Scientist: The target is an HPr domain-containing protein from Eubacteriales: MKSIMIRLETIEGVKDFVSIMAQFQGNFDLASGRYVVDAKSVMGIFSMDLSRTLELRILETNEEEKEILAALKPFITDMP

The starting binder is an antibody Fv: VH: QITLKESGPTLVKPTQTLTLTCTFSGFSLSTDDGQDSWIRQPPGKALEWLASILGEDDKFYNPSLKSRLTVTKDTSKNQVVLTMTNMDPVDTATYYCARLETGSKVYWGQGTLVTVSS VL: DIQMTQSPSSLSTSVGDRVTITCRASQDVYTVLAWYQQKPGKAPKLLIYDATSLESGVASRFSGSGSGTDFTFTISSLQPEDVATYFCQQNNNDLWTFGQGTKLEIK

The predicted pose of the binder on its target:
């Protein structure tokens, strides 16, 4: 199970992120502390505090991690 | 302070089209990223979600009603508009607009009763 | 579609009693679950969001717990002003679904 730290910041960022995630097969969670949503849910992600760094959890996928990272490069952050 | 107010007809005949307007005060829709929704409640019954618009034009509809619903946002008038076609007496309900902002802030209008009868 | 089932449908109890209301989702809704209070003739009022988080300005006697499919709403000590109907609501699948509601009354 792999985690990627991301920031979405705006509703347009959320829309772009979900459009990318829809291209990948598998189970993906987006988390902030106890708060967890489906990473493919636009409304669920919108309910999160977008000013914070979010944890993308790759739970189950046949996709190559490197391809996911490359697609998500604009959102990836080292910030806590 | 953000406030929402529903407006439109209070009596509609069967088969007519209902148009409801949600007017926002206390901020401008043209500069905002929010989720605006329409919800109805038949007398004595549960709330039923109808439609949402997220940001400028990302729209979501209740699948059982989707063919009858259109939601639009007019930022120049600071309004969100719901259109519902082919009204029937079973559609008699109080209609609410609601706004959800990030950080789980939520605002509801007072609601407007729409009666559908001959 | 995700269905939300509340239990009980109605409840009559005494001031000071602990009140527990449950919601069950037909599918996993993660933590995307809210609890609302509605008094007659009024719009719903948000009490709990994200399953467990108390909305600003809401009394601390209200709380929520759970994740996934099973959720609980609690009033630790019932007050007279808490007479209302309570609803759960989810939107994890980009569709909003409300529970049928629980009517709370005082004996």
């Amino acid at each position: 199970m792999k985690s990627i730290m991301i920031r979405l910041e705006t509703i347009e960022g959320v829309k772009d992120f979900v459009s990318i995630m829809a291209q990948f097969q598998g189970n993906f969670d987006l988390a902030s502390g106890r708060y967890v949503v489906d990473a493919k849910s636009v409304m669920g992600i919108f309910s999160m505090d977008l000013s914070r760094t979010l944890e993308l959890r790759i739970l189950e996928t046949n996709e190559e991690e490197k391809e996911i990272l490359a697609a998500l490069k604009p959102f990836i952050t080292d910030m806590p | 302070q953000i406030t929402l107010k529903e407006s439109g007809p209070t009596l509609v005949k069967p088969t007519q089209t209902l148009t409801l307007t949600c007017t926002f005060s206390g901020f401008s829709l043209s500069t905002d990223d929010g989720q605006d929704s329409w919800i109805r409640q038949p007398p004595g019954k549960a709330l039923e979600w109808l439609a949402s618009i997220l940001g400028e034009d990302d729209k979501f509809y209740n699948p059982s009603l989707k063919s009858r619903l259109t939601v639009t946002k007019d930022t120049s008038k600071n309004q969100v508009v719901l259109t519902m076609t082919n009204m029937d007496p079973v559609d008699t309900a109080t209609y609410y607009c609601a706004r959800l902002e990030t950080g789980s802030k939520v605002y509801w209008g007072q609601g407007t009763l729409v009666t559908v009868s001959s | 579609d995700i269905q939300m089932t509340q239990s009980p449908s109605s409840l009559s109890t005494s001031v000071g009693d602990r009140v527990t209301i449950t919601c069950r989702a037909s599918q996993d809704v993660y933590t995307v679950l809210a609890w609302y209070q509605q008094k007659p003739g009024k719009a719903p009022k948000l009490l709990i969001y994200d399953a467990t988080s108390l909305e600003s300005g809401v009394a601390s006697r209200f709380s929520g717990s759970g994740s996934g499919t099973d959720f609980t709403f609690t009033i630790s000590s019932l007050q007279p002003e808490d007479v209302a109907t309570y609803f759960c609501q989810q939107n994890n699948n980009d569709l909003w679904t409300f529970g049928q509601g629980t009517k709370l009354e005082i004996k």

How does it sit?

Colleague: Every structure and outcome here is predicted, with no binder made or tested. Binder residues carry HC or LC, for heavy or light chain, and are numbered sequentially along each.

HC Q35, L54, F60 and L100 cover a hydrophobic patch formed by target I11, V42, M43 and F46. LC D94 hydrogen-bonds to target S41 and the backbone of V42 and M43. LC Y30 lies across the target's strands, where LC T31 pairs backbones with target V36.

Scientist: The first round swaps T to I at LC position 52. Is that predicted to improve on the starting design?

Colleague: No, they are roughly equal. In CDR-L2, threonine only grazes target R34, while isoleucine rests against R34 and Y35. Lost packing of LC D94 with target V42 and LC W96 with target M43 may offset that. The start remains the incumbent, our best so far.

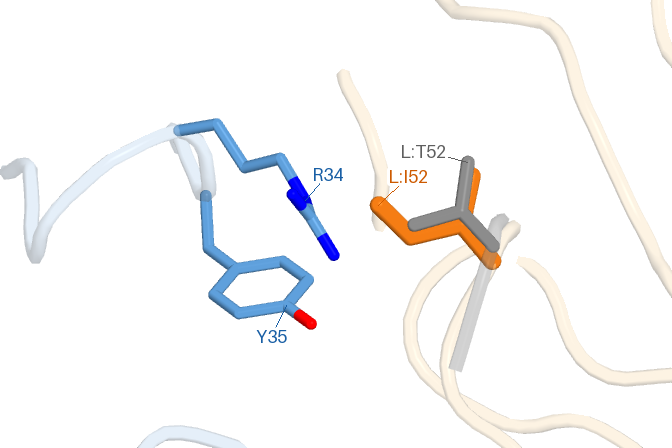
T to I at LC 52 beside target R34 and Y35, with the old side chain gray, the new orange and target residues blue. Only one of the repeated predictions is pictured each time, with dashes for its possible hydrogen bonds; the text goes by what most predictions agree on, which may be fewer bonds.

Scientist: With L to Y at HC position 100 and T to M at LC position 31, is binding expected to be worse?

Colleague: No, about equal, so neither stays. In CDR-H3, leucine presses on target F46, whereas tyrosine only brushes M43 and F46. In CDR-L1, methionine reaches target Y35 but gives up threonine's hydrogen bonds to V36. Their separate effects are unknown.

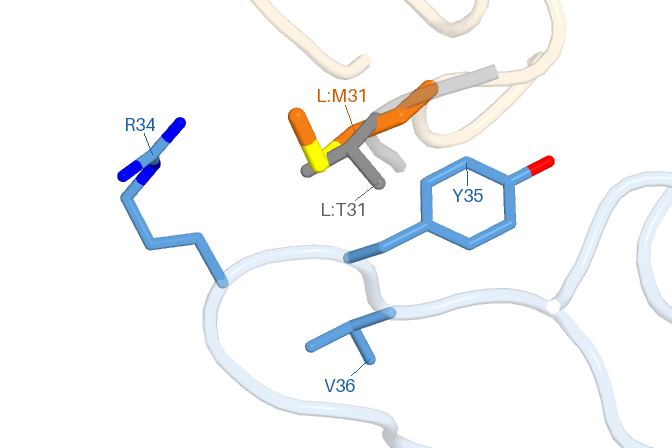
T to M at LC 31, with target R34, Y35 and V36.

Scientist: Would S to V at HC position 104 with Y to H at LC position 30 improve our hit?

Colleague: No, it is predicted to be a lateral change. Serine skims target S47, and valine likewise skims S47 and M48. Histidine keeps target V36 and V37, trading packing against D29 and D38 for a hydrogen bond to D29. The incumbent stands.

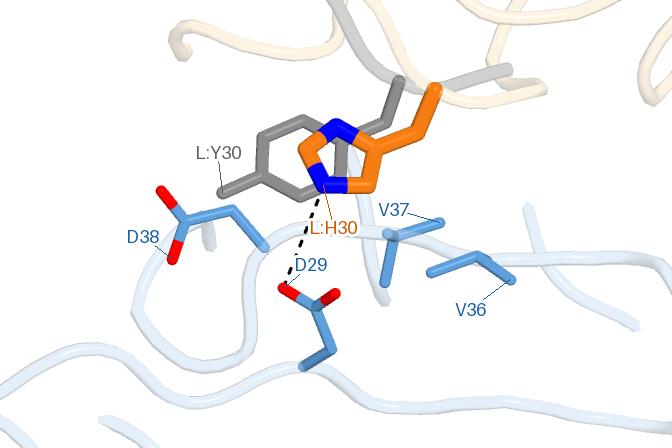
Y to H at LC 30, with target D29, V36, V37 and D38.

Scientist: Is the predicted effect of Q to L at HC position 35 on affinity positive, negative or null?

Colleague: Positive, giving a new incumbent. Both side chains reach from CDR-H1 to target M43 and F46, but leucine probably suits those greasy neighbors better than a polar amide does. HC L54 also gains packing with target K15, and LC T31 with target Y35.

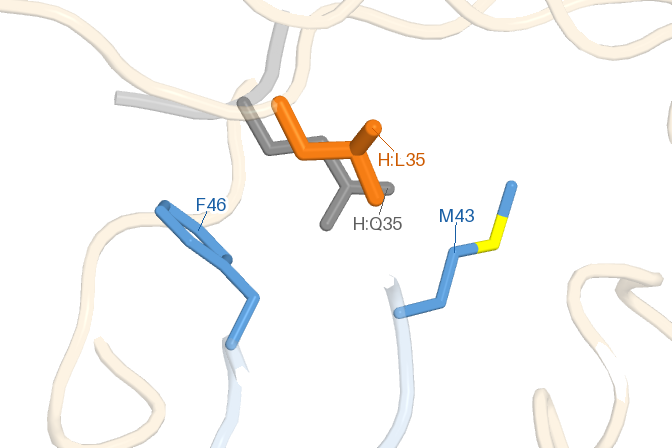
Q to L at HC 35, with target M43 and F46.

Scientist: Does D to M at HC position 58 strengthen binding?

Colleague: Yes, modelled binding strengthens, and the swap is kept. In CDR-H2, aspartate leans on target K15 alone, while methionine also reaches V42. Its flexible, nonpolar chain plausibly covers more of the hydrophobic patch.

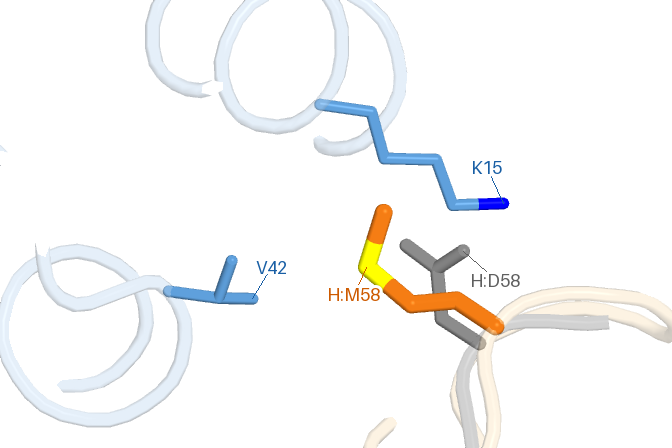
D to M at HC 58, with target K15 and V42.

Scientist: Does Y to V at LC position 30 make a weaker binder?

Colleague: Yes, it is predicted weaker, so tyrosine stays. The ring spans target D29, V36, V37 and D38, but valine reaches only V36. LC T31 also loses its backbone pairing with target V36, suggesting that a short, branched residue supports this loop poorly.

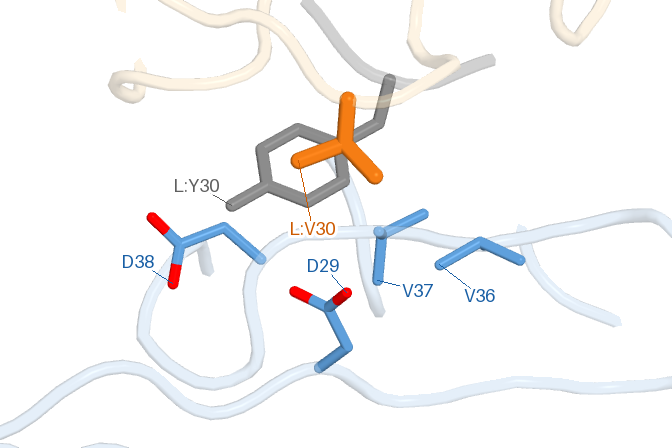
Y to V at LC 30, with target D29, V36, V37 and D38.

Scientist: Is F to L at HC position 60 predicted to improve on the incumbent?

Colleague: No, it is a step backward and is dropped. This CDR-H2 position still meets target V42 and M43, yet LC Y30 loses target D38 and LC T31 loses its hydrogen bonds to target V36. The smaller side chain may change how the whole Fv settles.

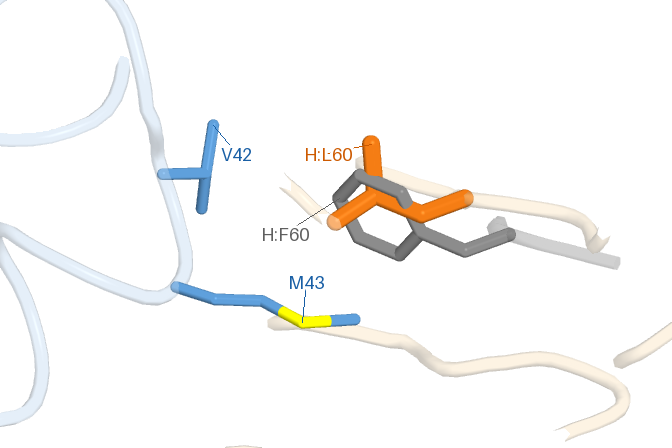
F to L at HC 60, with target V42 and M43.

Scientist: Is the variant with Y to F at LC position 30 expected to bind worse?

Colleague: No, about equally, and the incumbent holds. Removing the hydroxyl loses target D29, but the ring still covers V36, V37 and D38. The hydroxyl apparently adds little.

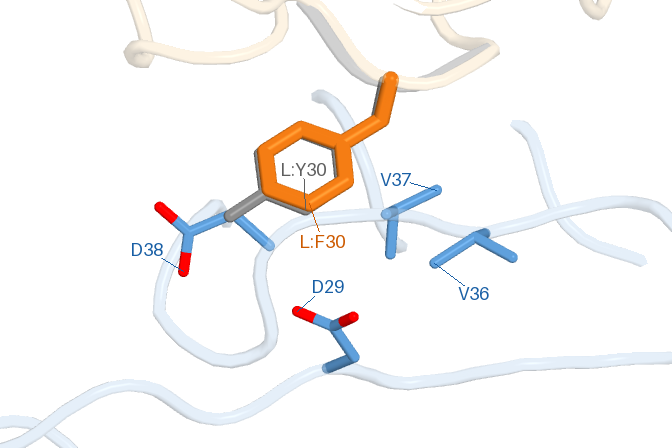
Y to F at LC 30, with target D29, V36, V37 and D38.

Scientist: Would D to V at HC position 33 improve our hit?

Colleague: No, it is a predicted setback, so aspartate stays. In the incumbent, this CDR-H1 residue only grazes target I11 and K15. Valine settles against I11, but HC L54 loses packing with target K15, HC L100 leaves target F46, and HC S104 loses a hydrogen bond to target S47. Those losses seem to outweigh the local gain.

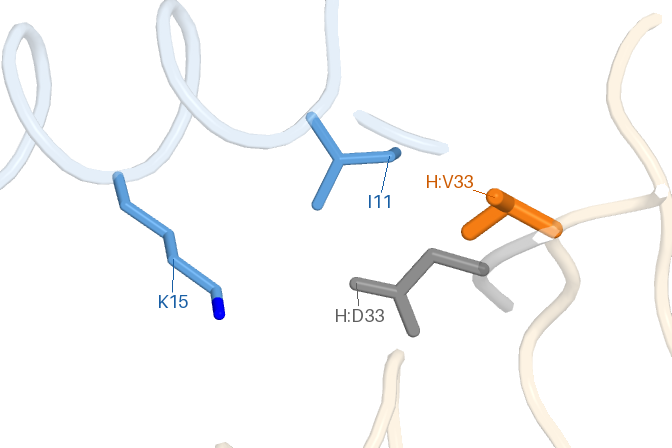
D to V at HC 33, with target I11 and K15.

Scientist: Is the computed effect of D to W at HC position 57 positive, negative or null?

Colleague: Negative, and it is discarded. This CDR-H2 aspartate forms a salt bridge with target K15, while tryptophan finds no lasting contact. The cost could come from the lost charge pair or the added bulk, which this round cannot separate.

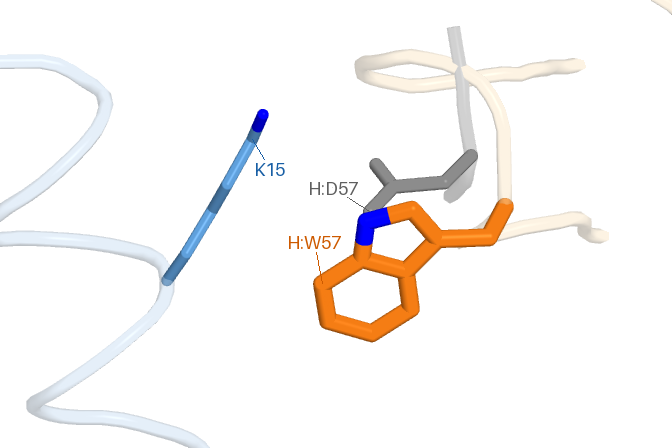
D to W at HC 57, with target K15.

Scientist: Do Y to K at LC position 30 and N to H at LC position 91 together strengthen binding?

Colleague: Yes, predicted binding is far stronger, and both enter the incumbent. Lysine gives up target D38 but still lies along D29, V36 and V37, adding a salt bridge to D29. In CDR-L3, histidine keeps asparagine's contact with target M43 and adds a hydrogen bond to S47.

Framework residue HC W49 also meets target M43, although some packing with target K15, G44 and F46 goes. Each swap adds a polar partner, but the credit belongs to the pair.

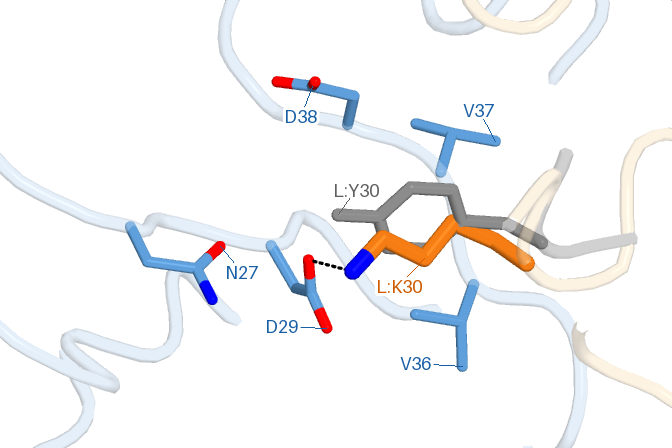
Y to K at LC 30, with target N27, D29, V36, V37 and D38.

Scientist: Does K to F at LC position 30 make this a weaker binder?

Colleague: Yes, weaker in the prediction, so lysine stays. Phenylalanine covers target D29, V36 and V37 and regains D38, but cannot form the salt bridge. Since it earlier matched tyrosine, this suggests lysine's charge supplies some of the pair's gain.

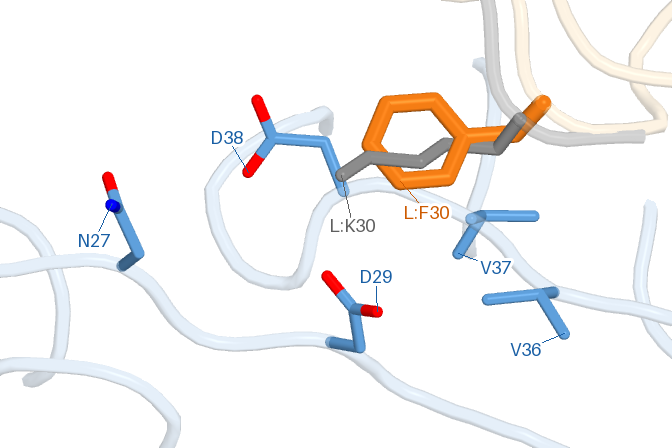
K to F at LC 30, with target N27, D29, V36, V37 and D38.

Scientist: Is G to N at HC position 34 with D to R at LC position 94 predicted to be an improvement?

Colleague: No, it is a large step backward, and neither is kept. In CDR-H1, glycine hardly meets target I11 and F46, while asparagine rests on F46. In CDR-L3, arginine merely brushes target S41 and M43, losing aspartate's hydrogen bonds to S41 and the V42 and M43 backbone.

Aspartate suits the exposed backbone amides at a helix's start, so its removal is a likely cause, though not an isolated one. HC D57 also loses its salt bridge, and HC G103 its backbone bond to target S47.

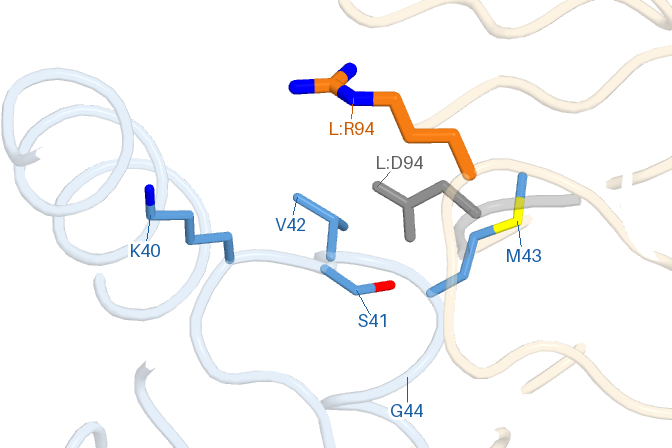
D to R at LC 94, with target K40, S41, V42, M43 and G44.

Scientist: Is the variant with D to I at HC position 57 expected to bind worse?

Colleague: No, about equally, leaving the incumbent in place. Isoleucine loses the salt bridge to target K15 and finds no stable partner, while LC T31 gains target Y35. The bridge therefore looks dispensable here. Tryptophan's penalty may reflect its bulk or the earlier design it sits in.

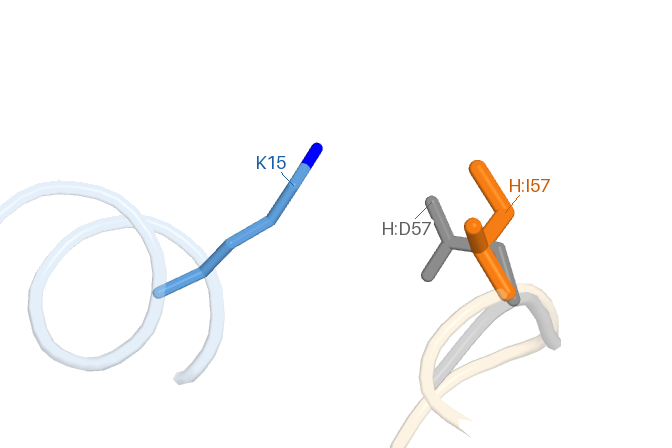
D to I at HC 57, with target K15.

Scientist: Would F to L at HC position 60 improve the present incumbent?

Colleague: No, it is again a predicted setback. Leucine holds target M43 but loses V42. HC M58 picks up target V42 and HC L54 target K15, apparently without making up for the ring, so phenylalanine stays.

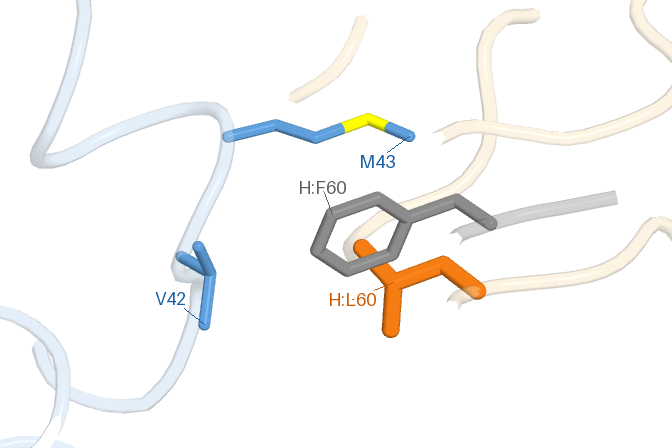
F to L at HC 60, with target V42 and M43.

Scientist: Which design is best overall?

Colleague: The one carrying HC L35, HC M58, LC K30 and LC H91: VH: QITLKESGPTLVKPTQTLTLTCTFSGFSLSTDDGLDSWIRQPPGKALEWLASILGEDMKFYNPSLKSRLTVTKDTSKNQVVLTMTNMDPVDTATYYCARLETGSKVYWGQGTLVTVSS VL: DIQMTQSPSSLSTSVGDRVTITCRASQDVKTVLAWYQQKPGKAPKLLIYDATSLESGVASRFSGSGSGTDFTFTISSLQPEDVATYFCQQHNNDLWTFGQGTKLEIK

It is predicted to bind far better than the start, with a confidently modelled interface.

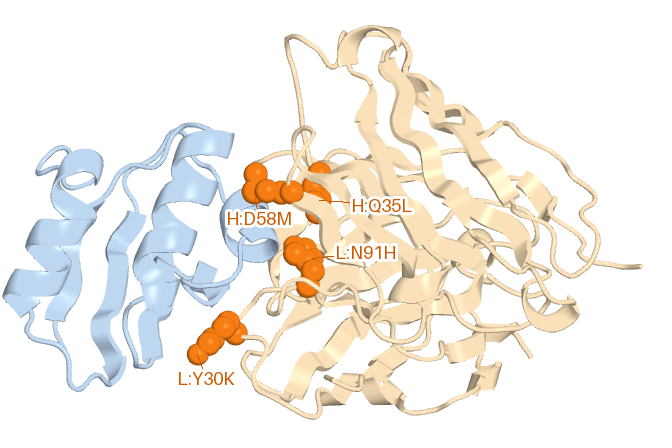
The final complex, with the target pale blue, the binder pale orange and side chains that differ from the start as orange spheres.

Scientist: What does this target want from a binder?

Colleague: The predictions favor nonpolar cover around target V42, M43 and F46, with leucine at HC 35, phenylalanine at HC 60 and methionine at HC 58, beside target K15. Around that, they favor matched polar partners: lysine at LC 30 for target D29 and, judging only from paired swaps, histidine at LC 91 for target S47 and aspartate at LC 94 for the helix start.

They disfavor valine at LC 30 or HC 33, leucine at HC 60, tryptophan at HC 57 and probably arginine at LC 94. Extra local packing tends not to pay when established contacts elsewhere are lost.